The target is 5-carboxymethyl-2-hydroxymuconate isomerase from Pseudomonadota, and the binder is an antibody Fv.

Target sequence: MPHLIIEYSPGLFQPDDLAPTLAEANAALVASGAIQKEADLKSRMIALDTIRVGTEDALRGFVYAQLRVLPGRSEETRAAMTACVADVLRKRCGRPPGMQVQLSVEIVEMERASYVKEVL

Starting binder: VH: QVQLVESGPALVKPTQTLTLTCSFSGFSLSTSIVSVSWIRQPPGKALEWLALILTSDTKYYSSSLKTRLTISKDTSKSQVVLTMTNMDPVDTATYYCARKSFNVDEGDRQSELWGRGTLVTVSS VL: QPVLTQPPSASGTPGQRVTISCSGSSSNLEFNGVSWYQQVPGTAPKLLIYGNDDRSSGVPDRFSGSKSATSASLAISGLQSEDEADYYCAANVIDGAIQRVFGGGTKLTVL

The two are predicted to dock like this:
Amino acid sequence: MPHLIIEYSPGLFQPDDLAPTLAEANAALVASGAIQKEADLKSRMIALDTIRVGTEDALRGFVYAQLRVLPGRSEETRAAMTACVADVLRKRCGRPPGMQVQLSVEIVEMERASYVKEVL
Amino acid sequence: QVQLVESGPALVKPTQTLTLTCSFSGFSLSTSIVSVSWIRQPPGKALEWLALILTSDTKYYSSSLKTRLTISKDTSKSQVVLTMTNMDPVDTATYYCARKSFNVDEGDRQSELWGRGTLVTVSS
Amino acid sequence: QPVLTQPPSASGTPGQRVTISCSGSSSNLEFNGVSWYQQVPGTAPKLLIYGNDDRSSGVPDRFSGSKSATSASLAISGLQSEDEADYYCAANVIDGAIQRVFGGGTKLTVL
């Protein structure tokens, strides 16, 4: 049931780095112990075409991850999960010359009553 | 084909620092996504987890022992090393390393491989 | 500090079904996967079950796992003499950082 959604601005990841980044992020989350079944963790990377960071004309980019989980985990557990993802992205995210890159990761709790999951 | 072997001293005196090495063959720490753990078992007693390192270099330690433990990896030597300071006779145990694989290309179900273990006796 | 509690022993006769329980002292186990290990005396532990109910490679289907919010169970059906071993449950829990916790172990005797 957890979903990991990683959005990134142009130039921050090479095509060959996408699958390894997802594999490493999933491994870190499973190793945290906060995922009961490893197969339930669904992750993707989304390349963005059009971005804007602030109002100045500066060379800027970002990588943003949203980890969507059902409620019930402690605040401490949620912080550990976002830290795991942040560590992976900090390692894997590119640093194009002259570009300031911002990294952010957050938990978004899903509403249990309106969440449907099944195997087809 | 994949193997883990623990190595280190069989006998350590109280207060000394223990250094254990887990050596691998059949996979690469630089290209594999794995976790390597250290677990110990005192004679006739339960398993006790000590530490874990991921190939990303993320590290976790047993909260009760964390001030005494350091885990590290050496990818060029295919090794994971655990040090444990201020050894005491109660630390006498068989020490195991174990690997869990998260590699995208692995064809098996989730797998976990353990070494044979190495007995460390702490005695004057 | 999280603790996983197992009965210290269990027994059965060949062909019977035996269950071994594993209960947590913390509701944090609700969201954490449980593993089961078999250890024949003098050998390293062997992973049987991971993710509450998934069998590791090469493990016969007479071994099965289940879990509720704060407890897990290993079931062994068609009990055989070679099943005589120590059995451990384990889970990762978060207490400031990841902690892998093992149960105290259950000695299974096949009568």

The site spans a helix from A23 to S32, the following loop with Q36 and K37, loop residues P71 to R73, and a helix from E76 to R92. H: and L: mark the binder's heavy and light chains, each numbered sequentially, and target residues have no prefix. Each mutant is made from and compared with the template, the best design so far. All structures and binding effects here are computed estimates that would need confirming by experiment.

## Mutant 1

How does binding shift, if at all, with L:E30Y? It is predicted to shift sharply downward. In CDR-L1, L:E30 hydrogen-bonds to Q36 through its backbone. Tyrosine could in principle do likewise, so its bulk or the lost charge may be responsible, but the mutant has no reliable pose to check.

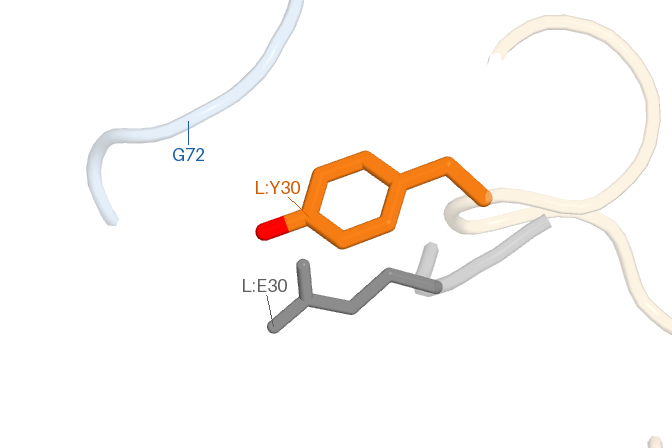
L:E30Y near G72, with the old side chain gray, the new one orange and the target blue. These views use one predicted model apiece and draw its polar contacts as dashes; the description keeps to bonds found in a majority of the models.

## Mutant 2

What change in affinity results from H:Y60L + L:D54Q + L:N92I? Predicted affinity falls steeply, and the pose becomes uncertain. H:Y60 only grazes C84, but L:D54 forms a salt bridge with K37, and L:N92 hydrogen-bonds to the A31 backbone. Glutamine lacks the charge and isoleucine the polar group, so either loss could contribute.

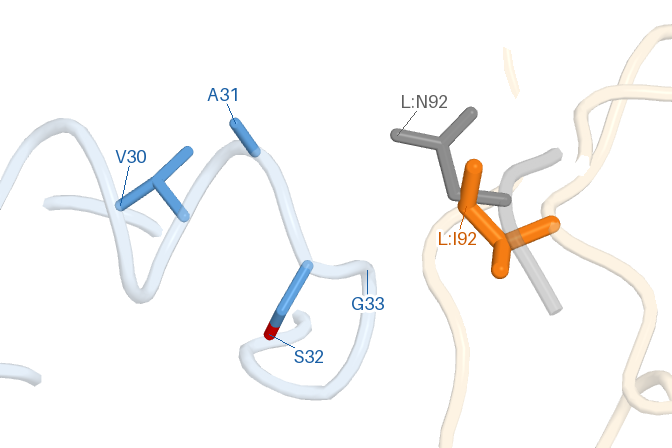
L:N92I overlaid on the template's pose, beside V30, A31, S32 and G33.

## Mutant 3

Does binding survive H:I33T intact? No, it is predicted to weaken. H:I33 in CDR-H1 rests against A23. The smaller, more polar threonine probably covers that methyl group less well, though its placement is unresolved.

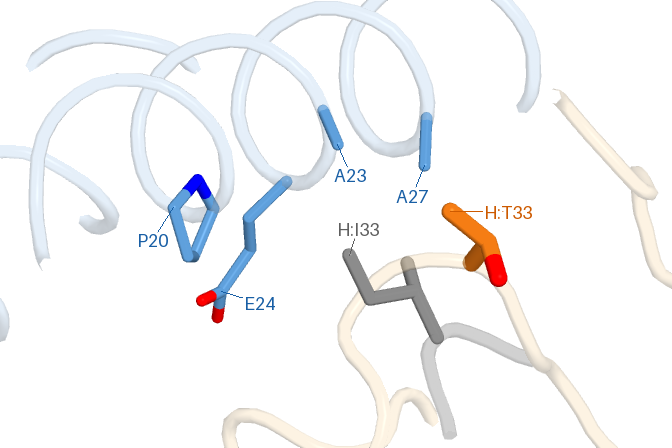
H:I33T overlaid on the template's pose, near P20, A23, E24 and A27.

## Mutant 4

How does L:D54R affect recognition of the target? Predicted recognition suffers. The edit replaces a CDR-L2 salt-bridge partner of K37 with another positive charge. Repulsion is a plausible cause, although no dependable pose emerges.

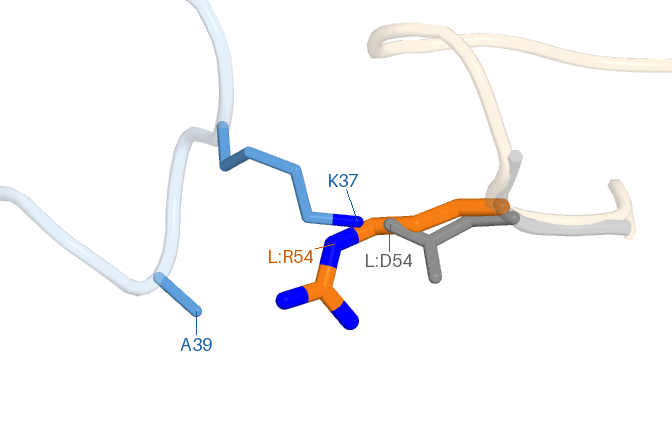
L:D54R overlaid on the template's pose, near K37 and A39.

## Mutant 5

Does binding shift with L:G33S? The prediction shows essentially no shift. The CDR-L1 glycine only brushes the target's G33 and Q36. Serine sits more closely against Q36, but framework residue L:K67 loses its hydrogen bond to that glutamine, so gain and loss may cancel. The template stays unchanged.

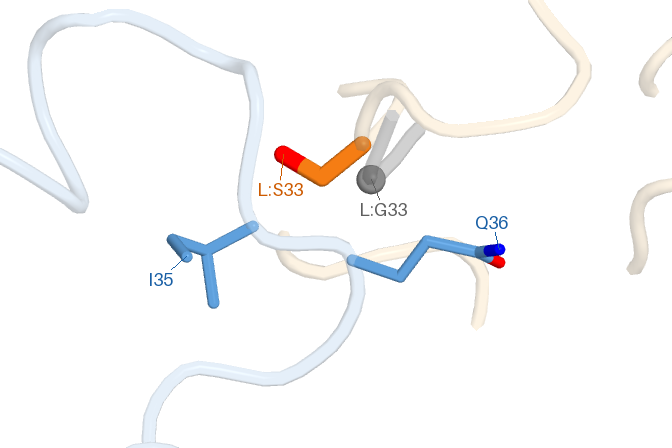
L:G33S beside I35 and Q36.

## Mutant 6

What happens to affinity with H:F102L + L:G51Y + L:G96K? Predicted affinity falls, and the binder cannot be placed with confidence. H:F102 lies against A27 and V30, while the backbones of L:G51 and L:G96 hydrogen-bond to K37 and E76 respectively. Leucine may cover less surface, and large side chains may crowd the glycine sites, but these effects cannot be separated.

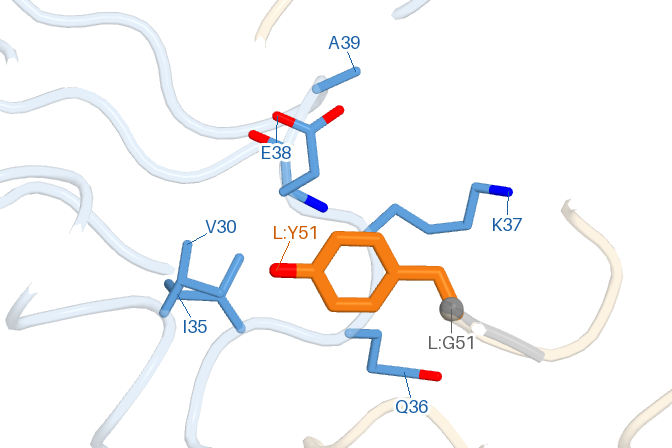
L:G51Y overlaid on the template's pose, near V30 and the stretch from I35 to A39.

## Mutant 7

Does binding come through L:G51A intact? No, modelled binding weakens, leaving no clear pose. Alanine adds just a methyl group where the CDR-L2 backbone bonds to K37. This suggests that the position is very tight, or needs a backbone shape that glycine adopts most easily.

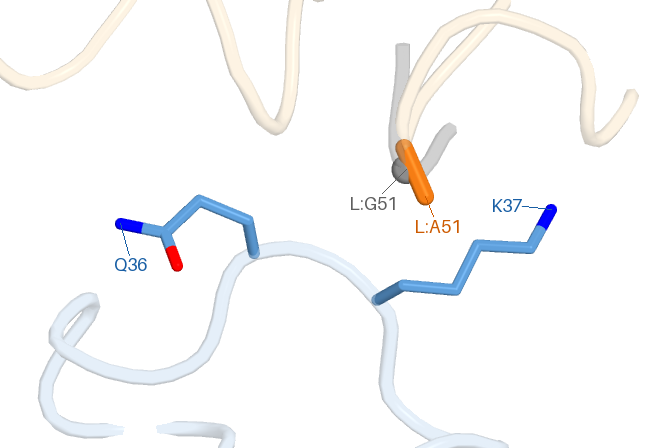
L:G51A beside Q36 and K37.

## Mutant 8

What does H:L54Q + H:S56E + L:G96Y do to recognition? Predicted recognition suffers badly, and the arrangement is uncertain. In CDR-H2, H:L54 meets A28 and A31, and H:S56 meets E24. The edits put a polar group against alanines, an acid beside an acid, and a ring where L:G96 bonds to E76. Any of these could be costly.

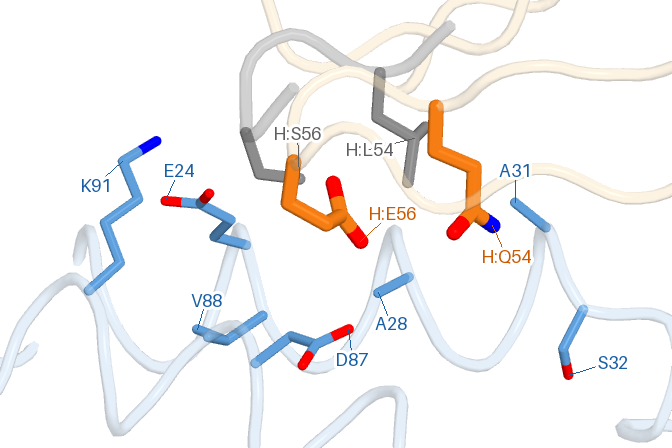
H:L54Q + H:S56E near E24, A28, A31, V88 and K91.

## Mutant 9

Which way, if any, does binding shift with H:F102Y + H:D105S + H:R109Q? It shifts upward in the prediction, and this mutant becomes the template. All three edits lie in CDR-H3. H:Y102 keeps the ring's contacts with A27 and V30 and adds A31, while H:L54 loses A28. H:Q109 now grazes E38, and H:S105, like the aspartate before it, makes no lasting contact. Broader coverage of the helix may help, but no edit can be credited alone.

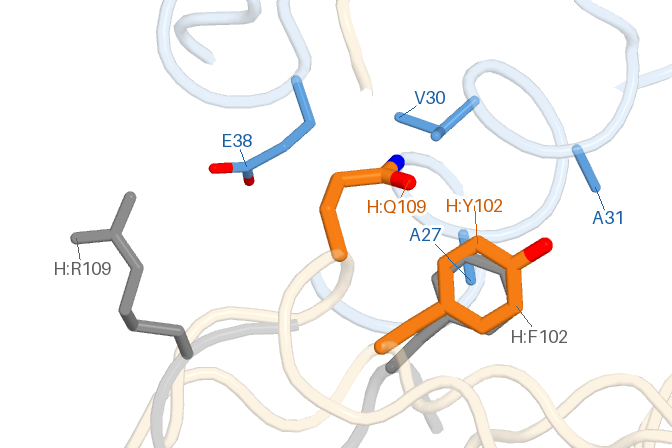
H:F102Y + H:R109Q with A27, V30, A31 and E38.

## Mutant 10

How does affinity change with H:Y60D + L:G51R + L:I94V? Predicted affinity drops a long way, with no trustworthy pose. H:Y60 loses its ring near C84, and L:I94 is shortened where it meets E76 and T77. Since even alanine is unfavorable at L:G51, a long, positive arginine beside K37 is a likely contributor.

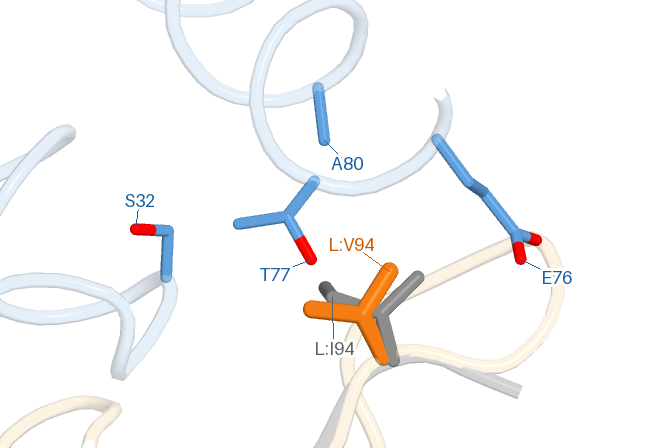
L:I94V overlaid on the template's pose, near S32, E76, T77 and A80.

## Mutant 11

Does binding survive H:Y60H + L:F31V + L:G33M? It is predicted to weaken greatly, and the pose is unresolved. L:F31 lies against G72 and R73, which valine may fail to reach. Methionine may crowd Q36 where serine fits, and H:Y60 changes near C84 too, so the cause remains open.

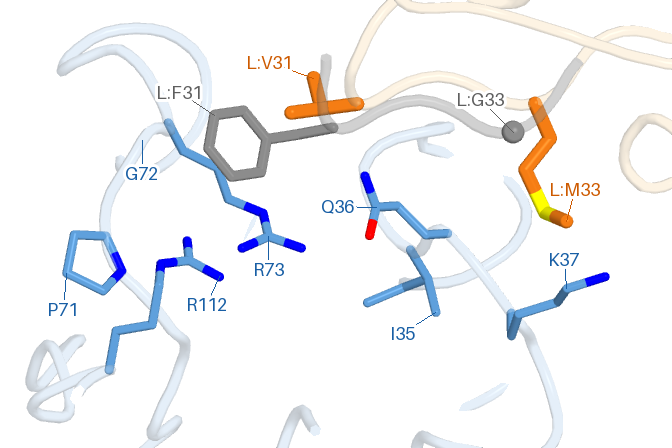
L:F31V + L:G33M near Q36, K37, P71, G72 and R73.

## Mutant 12

How well is the target recognized after L:I98E? Predicted recognition suffers. Glutamate keeps this CDR-L3 position's contact with S32 and adds A80. H:L54 gains A27, and H:Y60 meets A31 and bonds to the A28 backbone, while L:I94 loses E76. These mostly added contacts do not explain the decline, though partly burying a charge might.

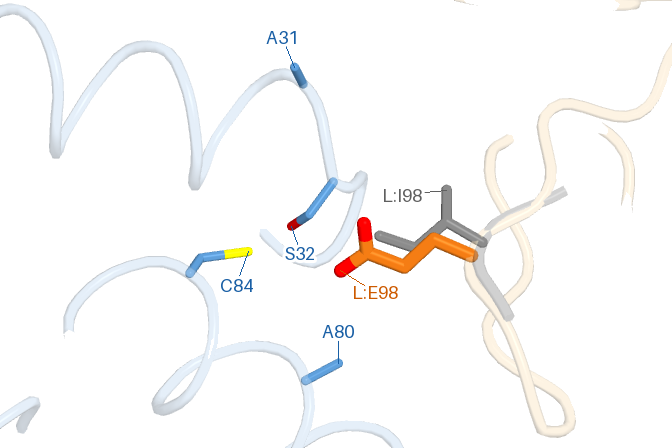
L:I98E among A31, S32, A80 and C84.

## Mutant 13

Is there a shift in binding with L:N32L + L:G33S + L:I94V? The predicted shift is upward, making this the new template. L:S33 sits against Q36 and hydrogen-bonds to its backbone, which the glycine did not. L:V94 keeps E76 and T77 and adds A80, which L:I98 also reaches. L:L32, like the asparagine, only skims the target's loop. The serine alone was neutral on the earlier template, so the gain may depend on its companions or the changed background.

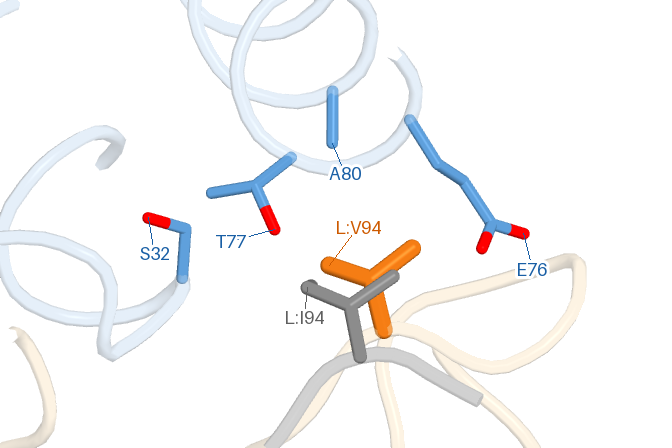
L:I94V with S32, E76, T77 and A80.

## Mutant 14

What change in affinity follows H:S56L? Predicted affinity rises, and the edit joins the template. Serine here only brushes E24 and K91. Leucine nestles against E24, V88 and K91, and its backbone hydrogen-bonds to K91. H:T58 gains a hydrogen bond to D87, and H:I33 reaches E24. Filling this space between the helices apparently outweighs the contacts lost between H:Y102 and A31, L:N92 and G33, and L:I98 and A80.

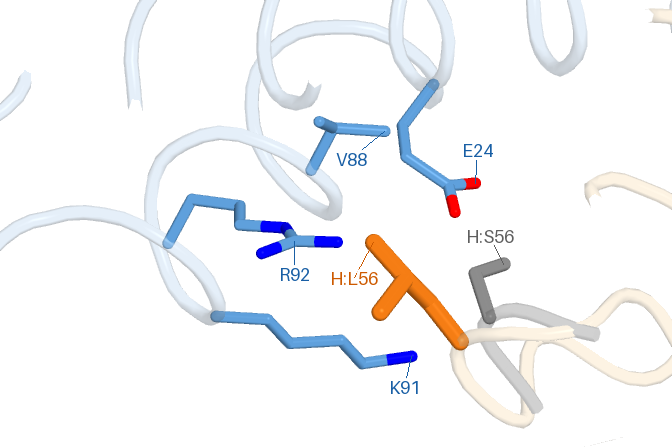
H:S56L among E24, V88, K91 and R92.

## Mutant 15

Is binding still intact after L:E30W + L:V94T + L:I98L? No, it is expected to weaken severely. L:W30 keeps the backbone bond to Q36, but L:K67 loses its bond there. The more polar L:T94 gives up A80, while L:L98 adds A31 to S32. These modest changes do not fully explain the drop, although the tyrosine result makes an aromatic replacement for L:E30 a suspect.

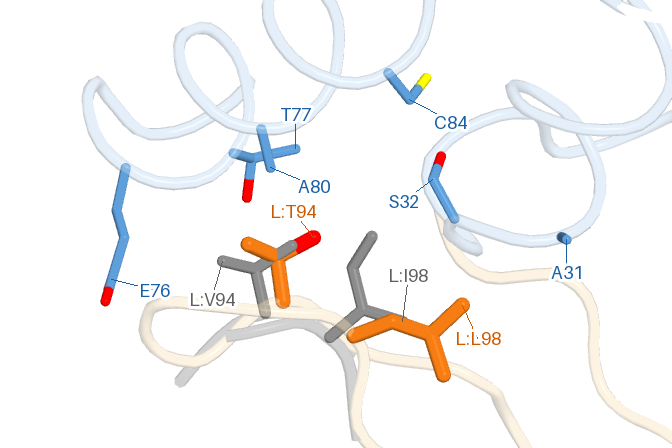
L:V94T + L:I98L near A31, S32, E76, T77 and A80.

## Mutant 16

What is the effect of H:L56I + L:D54E + L:I98R on recognition? Predicted recognition suffers. Isoleucine, branching closer to the backbone, keeps E24 but loses V88 and K91, and H:T58 lets go of D87. L:E54 preserves the K37 salt bridge. L:R98 keeps S32 and bonds to the A31 backbone as L:N92 loses that bond. H:Y102 regains A31, but L:E30 loses its bond to Q36. The poorer fit between the helices is a plausible cause, though it is not isolated.

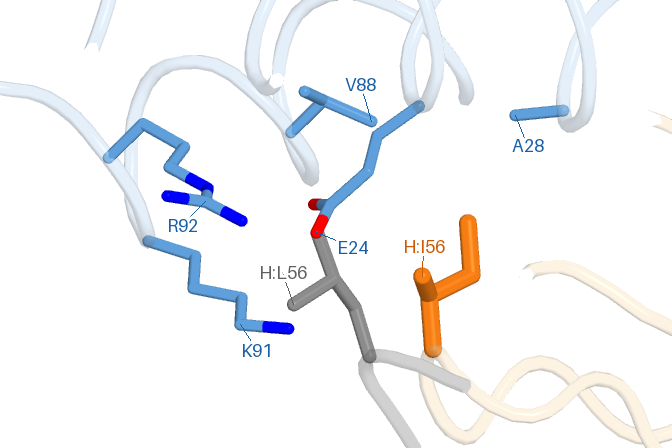
H:L56I near E24, A28, V88, K91 and R92.

## The resulting design

Mutant 14 is the best overall, with a confidently modelled interface and far better predicted binding than the start. It carries H:S56L + H:F102Y + H:D105S + H:R109Q + L:N32L + L:G33S + L:I94V.

Final binder: VH: QVQLVESGPALVKPTQTLTLTCSFSGFSLSTSIVSVSWIRQPPGKALEWLALILTLDTKYYSSSLKTRLTISKDTSKSQVVLTMTNMDPVDTATYYCARKSYNVSEGDQQSELWGRGTLVTVSS VL: QPVLTQPPSASGTPGQRVTISCSGSSSNLEFLSVSWYQQVPGTAPKLLIYGNDDRSSGVPDRFSGSKSATSASLAISGLQSEDEADYYCAANVVDGAIQRVFGGGTKLTVL

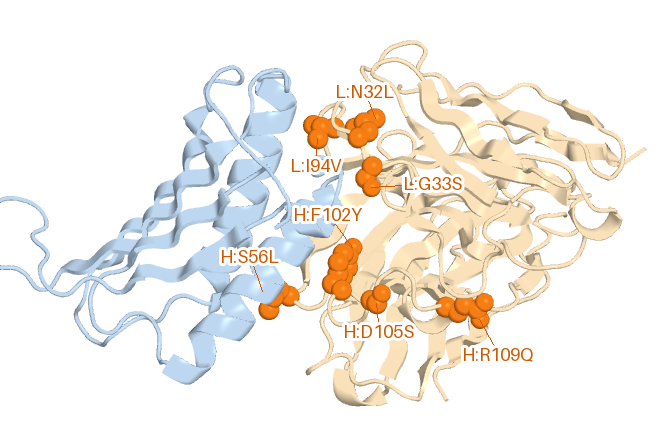
The final complex, with the target pale blue, the binder pale orange and the changed side chains as orange spheres.

## What this target wants

Along the helices, the predictions favor nonpolar surfaces of the right shape. The clearest case is H:L56 reaching E24, V88 and K91, with H:T58 bonding to D87 and K91 alongside. H:I33 covers A23 and E24, H:L54 covers A28 and A31, and an aromatic ring at H:102 covers A27 and V30. From the light chain, L:V94 fits E76, T77 and A80, and L:I98 fits S32.

Around Q36 and K37, the predictions favor polar partners and little bulk: acids at L:53 and L:54, glycine at L:51, a small residue at L:33, and L:E30 and L:K67 bonding to Q36. L:F31 against G72 and R73, L:N92 at the A31 backbone and L:G96 at E76 also appear worth keeping, though none is tested alone.

The predictions argue against a positive charge at L:54, any enlargement of L:G51, an aromatic ring at L:30, threonine at H:33 and a charge at L:98.